# A nanobody interface on ribosomal silencing factor RsfS

The surface covered by this nanobody (VHH) combined helical, strand and loop segments of RsfS from Spirochaetota, with aromatic and aliphatic side chains bordered by charged ones. All structures described here were computed, and every gain, loss or lack of change in binding was likewise an estimate, not a measurement.

Target sequence: MEKTVSLRDAAVQLGKLVQDHKGVDVVVLDVTGRNSWADYFVIATVTSGAHSRGLQKNIYEQLKALDLEIHPARRKLPDGDEWTLIDLGPVIVHLMTPMARGFYDLEKLWFGAPNLLAE

Starting nanobody: QVQLQESGGGLVQAGGSLRLSCAASGTIFSNLSMGWYRQAPGKERELVAGIRPDGITHYADSVKSRFTISRDNAKNTVYLQMNSLKPEDTAVYYCAAFLYDGEINFYWGQGTQVTVSS

In silico complex, binder last:
């Protein structure tokens, strides 16, 4: 019997997985109804390109268990390791270096969105 | 549609300086986060400096203290002052604008070559 996971729970579990693999300042934002293309953002700071690639591998290994699948990215980002976007359909994962996270400042654009990892 | 035009690239000796300019049109400039990216031969494009609408700046470690990004909202222009240039700074430099209005929007200039000779 396969476990059924709600989308909200899947986003939270991804956030916790990223924390467990040393993602820094992880947030899971509920942006449902605040944009036209996603319901949840998982945002984290990574310390290096190698850290980012390791996190990506761990995320990919868990997608089936979370009833998620990777999509071709619907957004074109700059090359390099500064900002990686993983498009999982209604859940979007953003992995950023500290510089990129400060510059792009995605959380500020969603001010007031609940952070599901905050108590 | 946002249009970006870079200028100011060229050939310079190591230790020298250049100032890049990027003029923007087609949107409200004061709402844009502006950045300079560079791509050296055989490497991926990297963000070297950024400036947000509120004026806060960010720099890659490789250029910190040598490069200064600034913006002039009255002229719809962002600048990159590059001092103490090194051969390692040789690259095509791209101006980019970032806007998040419910969607992620990047706008790119055509690039300007900076070559630093020793």
């Amino acid at each position: 019997m396969e476990k059924t996971v709600s989308l909200r729970d899947a986003a939270v579990q991804l956030g916790k997985l990223v924390q467990d693999h040393k993602g820094v300042d992880v947030v899971v934002l509920d942006v449902t109804g605040r944009n036209s293309w996603a319901d949840y953002f998982v945002i984290a700071t990574v310390t290096s390109g190698a850290h980012s690639r390791g996190l990506q591998k761990n995320i990919y290994e868990q997608l089936k268990a979370l009833d998620l699948e990777i999509h071709p990215a619907r957004r074109k980002l700059p090359d390099g390791d500064e900002w990686t976007l993983i498009d999982l359909g209604p859940v979007i994962v953003h992995l950023m270096t500290p510089m990129a996270r400060g510059f792009y400042d995605l959380e500020k654009l969603w001010f007031g969105a609940p952070n599901l990892l905050a108590e | 549609q946002v249009q970006l035009q870079e200028s100011g690239g060229g050939l310079v000796q190591a230790g020298g300086s250049l100032r890049l300019s990027c003029a923007a049109s087609g949107t409200i400039f004061s709402n844009l986060s502006m950045g300079w990216y560079r791509q050296a031969p055989g490497k991926e494009r990297e963000l070297v400096a950024g400036i947000r609408p509120d004026g806060i700046t960010h720099y890659a470690d490789s250029v910190k203290s040598r490069f200064t990004i600034s913006r002039d909202n009255a002229k719809n222009t962002v600048y990159l002052q590059m001092n103490s240039l090194k051969p390692e700074d040789t690259a095509v430099y791209y101006c980019a604008a970032f806007l998040y209005d419910g969607e992620i929007n990047f706008y790119w200039g055509q690039g300007t070559q900076v070559t630093v000779s020793s």

Residues are numbered sequentially along each chain, not by an antibody scheme. Substitutions always refer to the binder, and each trial was built on and compared with the best design so far.

## CDR3 and the neighbouring loops

In trial 1, M34Y/I104F gave a predicted improvement in binding, and both substitutions were carried forward. In CDR3, I104 had packed only against target W83, whereas the larger phenylalanine also reached W37, L85, H94 and L106, a largely hydrophobic patch suited to a ring. CDR1 position 34 only grazed target F103 with either residue. This trial could not separate their contributions.

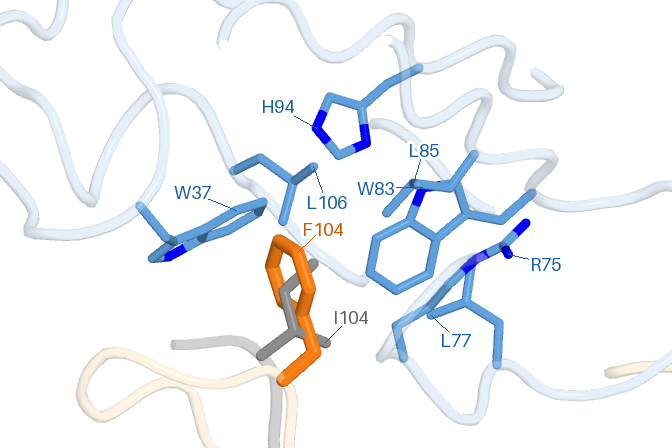
I104F beside target W37, W83, L85, H94 and L106, with the old side chain gray, the new one orange and target residues blue. Only one of the repeated predictions is pictured each time, with dashes for its possible hydrogen bonds; the text follows the consensus of the predictions, so the two can differ.

The G50R/F106Y variant of trial 2 was predicted to be far less able to bind. In CDR2, G50 had lain at the margin of target M99 and F103, while F106 in CDR3 had packed against target L77, P78, W83 and Y104. The variant could not be placed reliably on the target, so its contacts offered no explanation.

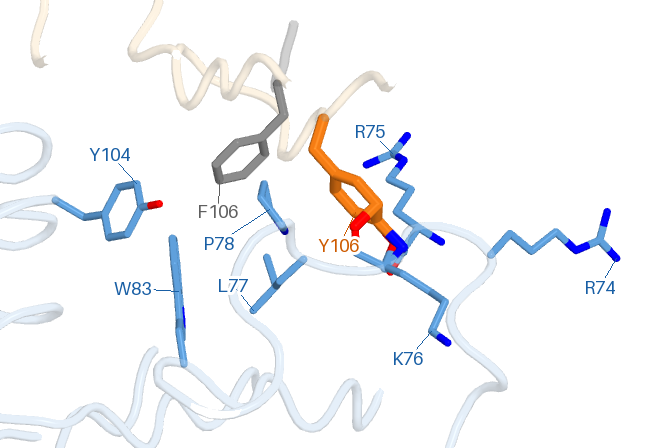
F106Y with target L77, P78, W83 and Y104.

With S33I/Y100W in trial 3, the nanobody ended up a weaker predicted binder. Position 33 in CDR1 still packed against target F103. In CDR3, tryptophan gave up the tyrosine's hydrogen bond to target W37 and its packing on W110, instead bonding to the target Y104 backbone and touching K108. Binder L47 also lost contact with target E82. The bulkier ring may have fitted poorly, although it was not tested alone.

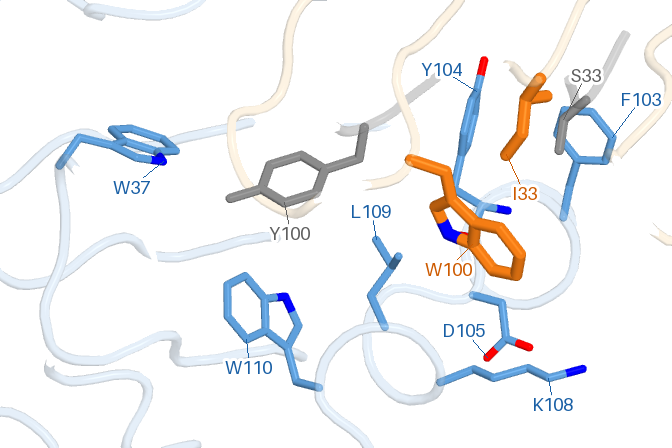
Y100W and S33I with target W37, F103, Y104, K108 and W110.

Introducing F104I in trial 4 produced no real shift in predicted binding, and F104 was retained. Isoleucine touched only target L77 and W83, but binder Y100 gained packing against target W37 and L106, perhaps compensating. The gain in trial 1 therefore could not simply be credited to phenylalanine.

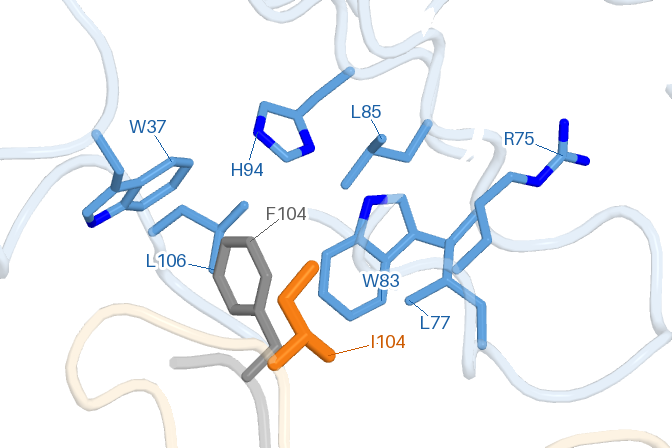
F104I with target W37, L77, W83 and L106.

## The F103 helix and the W83 patch

The H58F variant of trial 5 was expected to be better able to bind, and it became the best design so far. This CDR2 position kept its packing against target G102 and F103 but lost M99, and the salt bridge from binder D54 to target K108 disappeared. The gain thus probably reflected a less polar ring beside target F103, although binder F104 also picked up target R75.

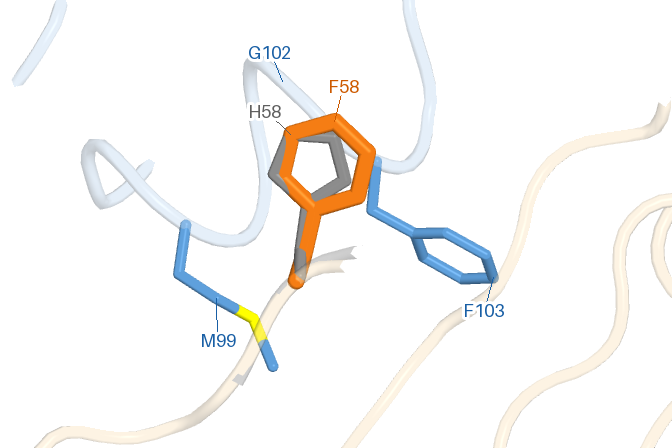
H58F with target M99, G102 and F103.

Swapping in F104M in trial 6 left a weaker predicted binder. Methionine kept target W83 and L106 but lost W37, R75, L77, L85 and H94. Unlike in trial 4, binder Y100 gained nothing, and it lost target W110. The flexible chain apparently left part of the patch uncovered.

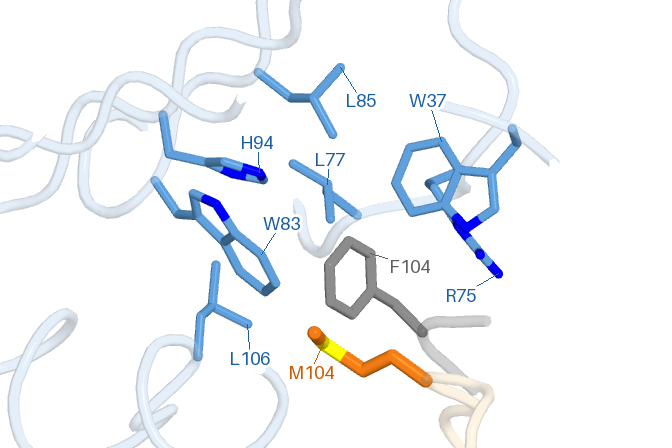
F104M with target W37, R75, L77, W83, L85, H94 and L106.

In trial 7, Y34M/F104L brought a decline in computed binding. Leucine packed only against target W83, and the backbone hydrogen bond from binder G102 to target W37 was lost. Position 34 remained peripheral. Reduced coverage was a plausible cause, but an effect of Y34M could not be excluded.

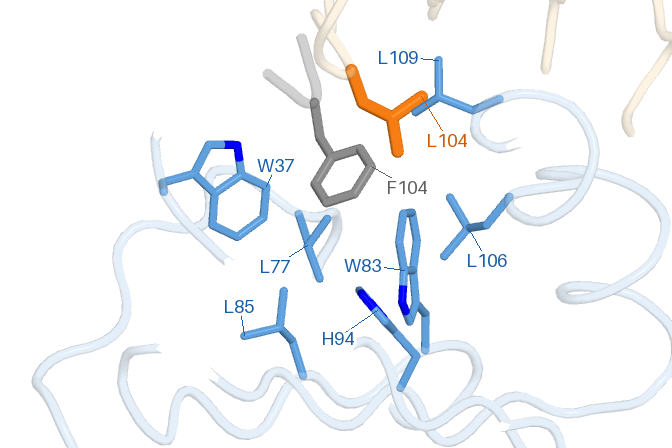
F104L with target W37, W83, L85, H94 and L106.

The S33K/Y34V variant of trial 8 was predicted to bind better, and both substitutions were kept. Serine had packed only against target F103. Lysine, with its long aliphatic stem and terminal amine, also packed against target Y104 and hydrogen-bonded to its backbone. V34 stayed peripheral, while framework R45 gained a backbone hydrogen bond with target G80. The contacts pointed toward lysine without isolating it.

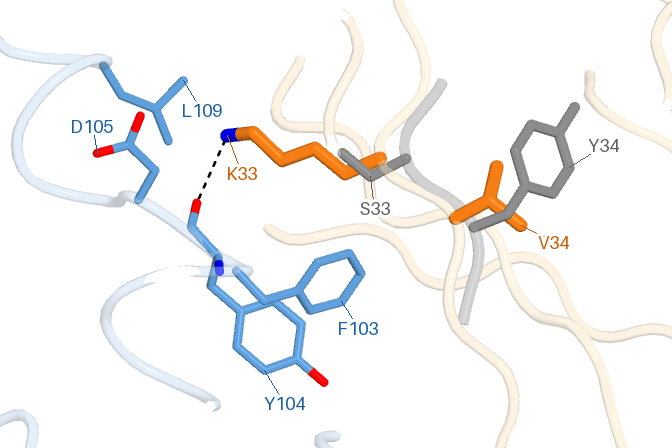
S33K and Y34V with target F103, Y104 and D105.

## The rim at target R75

With E103M in trial 9, the nanobody was predicted to bind much as before, and the substitution was not kept. Both side chains at this CDR3 position merely brushed target R75, suggesting that the glutamate's charge contributed little.

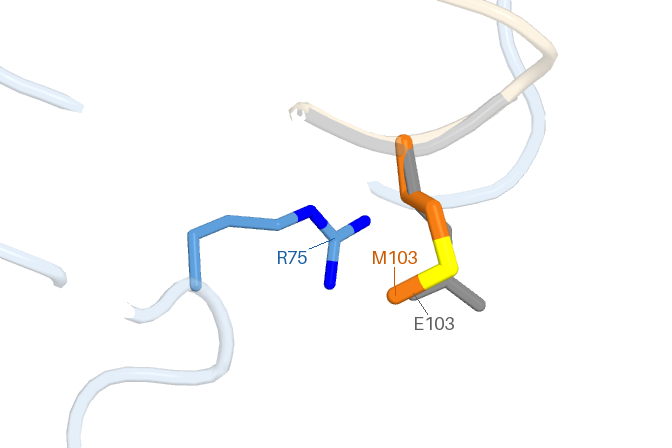
E103M beside target R75.

Introducing I51L/E103Y in trial 10 lowered predicted binding. Tyrosine packed against target R75, and CDR2 position 51 remained barely in reach of target F103. In the framework, however, Y37 lost target P78, and E44 and R45 lost target D79. These losses may have outweighed the new packing.

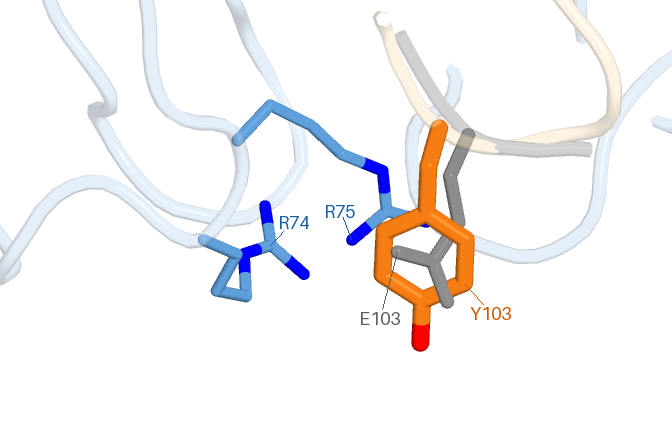
E103Y with target R74 and R75.

The L99E/E103Y variant of trial 11 was expected to be about as able to bind as the best design so far, which stood. CDR3 position 99 made no lasting target contact with either residue, while tyrosine packed against target W37 and R75. Added contact at this rim again brought no evident benefit.

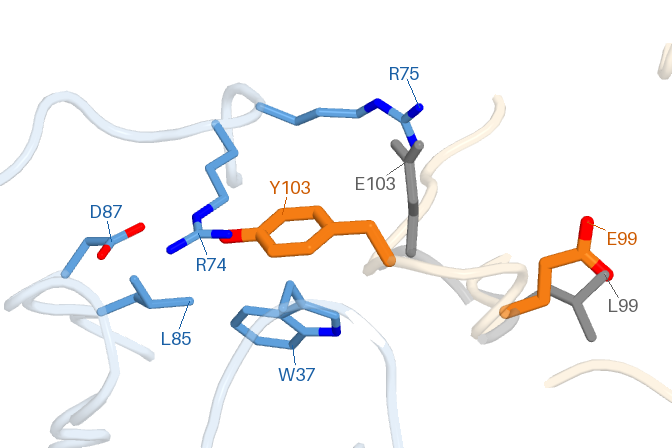
E103Y and L99E with target W37, R74 and R75.

## The surroundings of target Y104

Swapping in F106I in trial 12 made a far weaker predicted binder. Phenylalanine had spanned target L77, P78, W83 and Y104, but isoleucine reached only L77. Binder R45 also lost its backbone hydrogen bonds to target D79 and G80. A short, branched chain evidently could not replace a flat ring among these cyclic side chains.

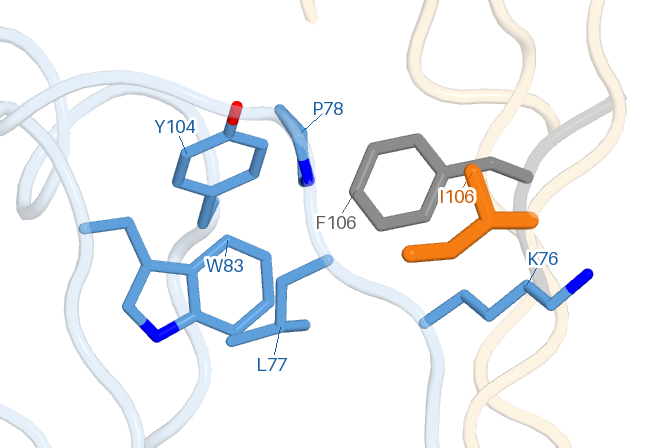
F106I with target L77, P78, W83 and Y104.

In trial 13, K33R/Y100I caused a decline in predicted binding. Arginine preserved the lysine's contacts, adding a hydrogen bond to the target F103 backbone and a salt bridge with D105. Isoleucine kept target L109 but lost the W37 hydrogen bond and W110 packing. As in trial 3, replacing Y100 was a plausible but unproven cause.

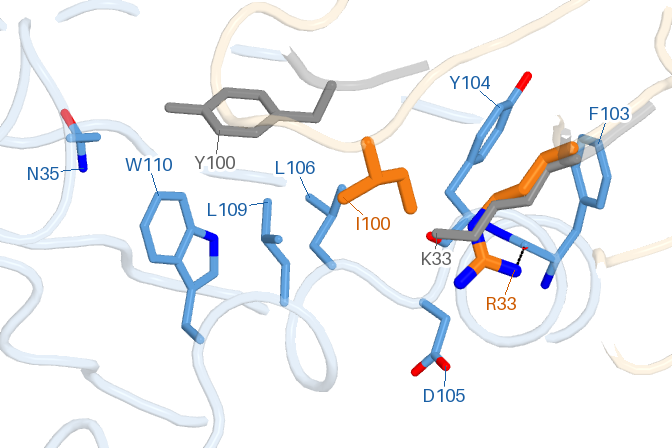
K33R and Y100I with target F103, Y104, D105, L109 and W110.

The F98H/F106Y variant of trial 14 was predicted to be much less able to bind. In CDR3, F98 had packed against target W83, Y104 and L106, whereas the smaller, more polar histidine held no stable contact. Y106 lost target P78, and binder R45 lost its bonds to target D79 and G80. Either substitution may have disrupted this hydrophobic cluster.

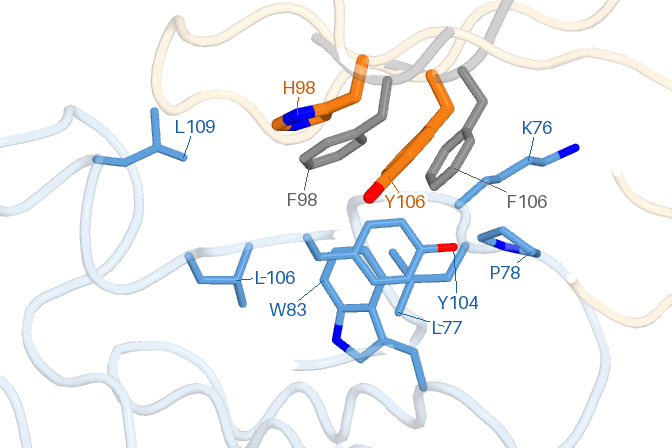
F106Y and F98H with target L77, P78, W83, Y104 and L106.

With K33A alone in trial 15, the nanobody became a far weaker predicted binder. Alanine still touched target F103 but lost both the packing and the hydrogen bond at target Y104. Binder Y100 formed new contacts there, while E44 and R45 lost theirs with target D79. The result supported a role for the lysine's reach and amine.

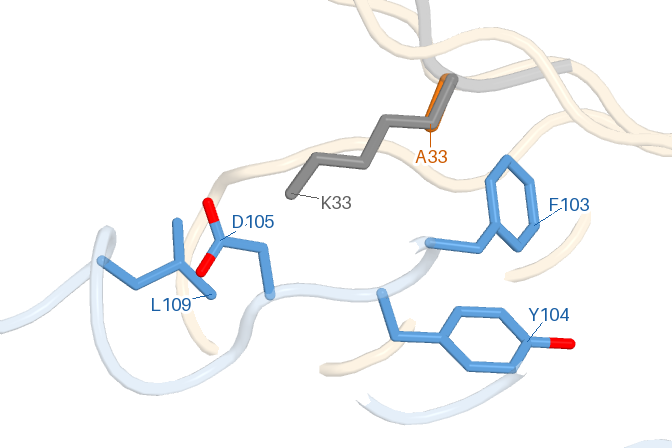
K33A with target F103, Y104 and D105.

Introducing K33S/F104I in trial 16 reduced predicted binding. Serine did not reach target Y104, and isoleucine kept target W37, R75 and W83 but lost L85, H94, L106 and W110. Since F104I had been neutral earlier, losing lysine was the likelier cause, although the background had changed.

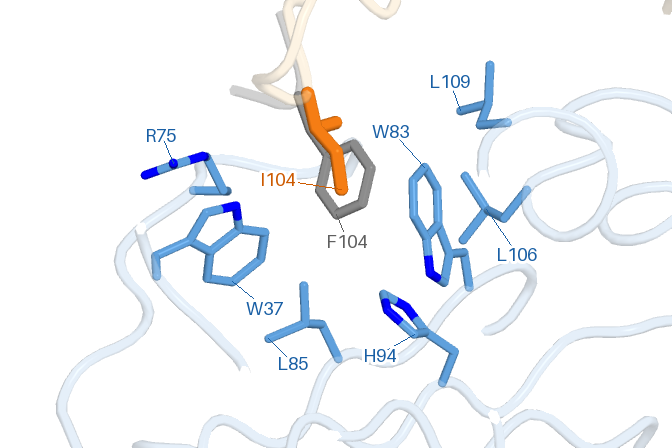
F104I with target W37, R75, W83, L85, H94 and L106.

## The complete interface

The best design overall came from trial 8 and carried S33K/M34V/H58F/I104F relative to the start. It was predicted to bind far better than the starting nanobody, with a confidently modelled interface.

Final nanobody: QVQLQESGGGLVQAGGSLRLSCAASGTIFSNLKVGWYRQAPGKERELVAGIRPDGITFYADSVKSRFTISRDNAKNTVYLQMNSLKPEDTAVYYCAAFLYDGEFNFYWGQGTQVTVSS

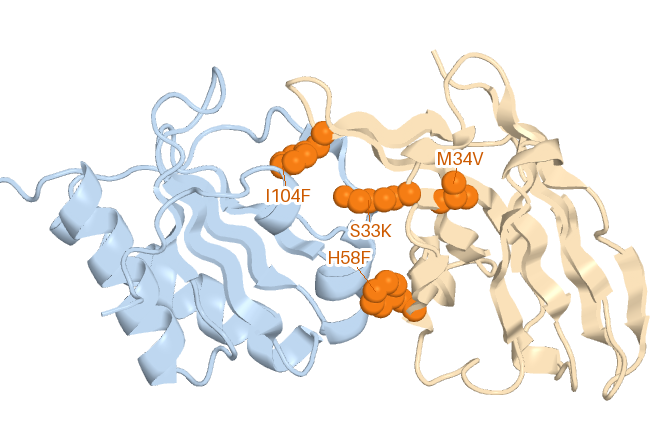
The final complex, with the target pale blue, the binder pale orange and side chains differing from the start as orange spheres.

The predictions favored an aromatic CDR3 face against the target's W83, Y104 and L106. Binder F106 had the clearest support, alongside F98 and Y100, whose replacements were tested only in pairs. At binder position 104, phenylalanine covered the most surface, though isoleucine was tolerated in one background. Along the target's F103 helix, they favored phenylalanine at binder position 58 and a long hydrogen-bond donor, lysine, at 33. Framework contacts with target P78 to E82 completed the interface.

The predictions argued against shortening K33, placing isoleucine at 106 or methionine at 104, and pairing F106Y with G50R or F98H. Extra packing at target R75 through binder position 103 offered no predicted advantage.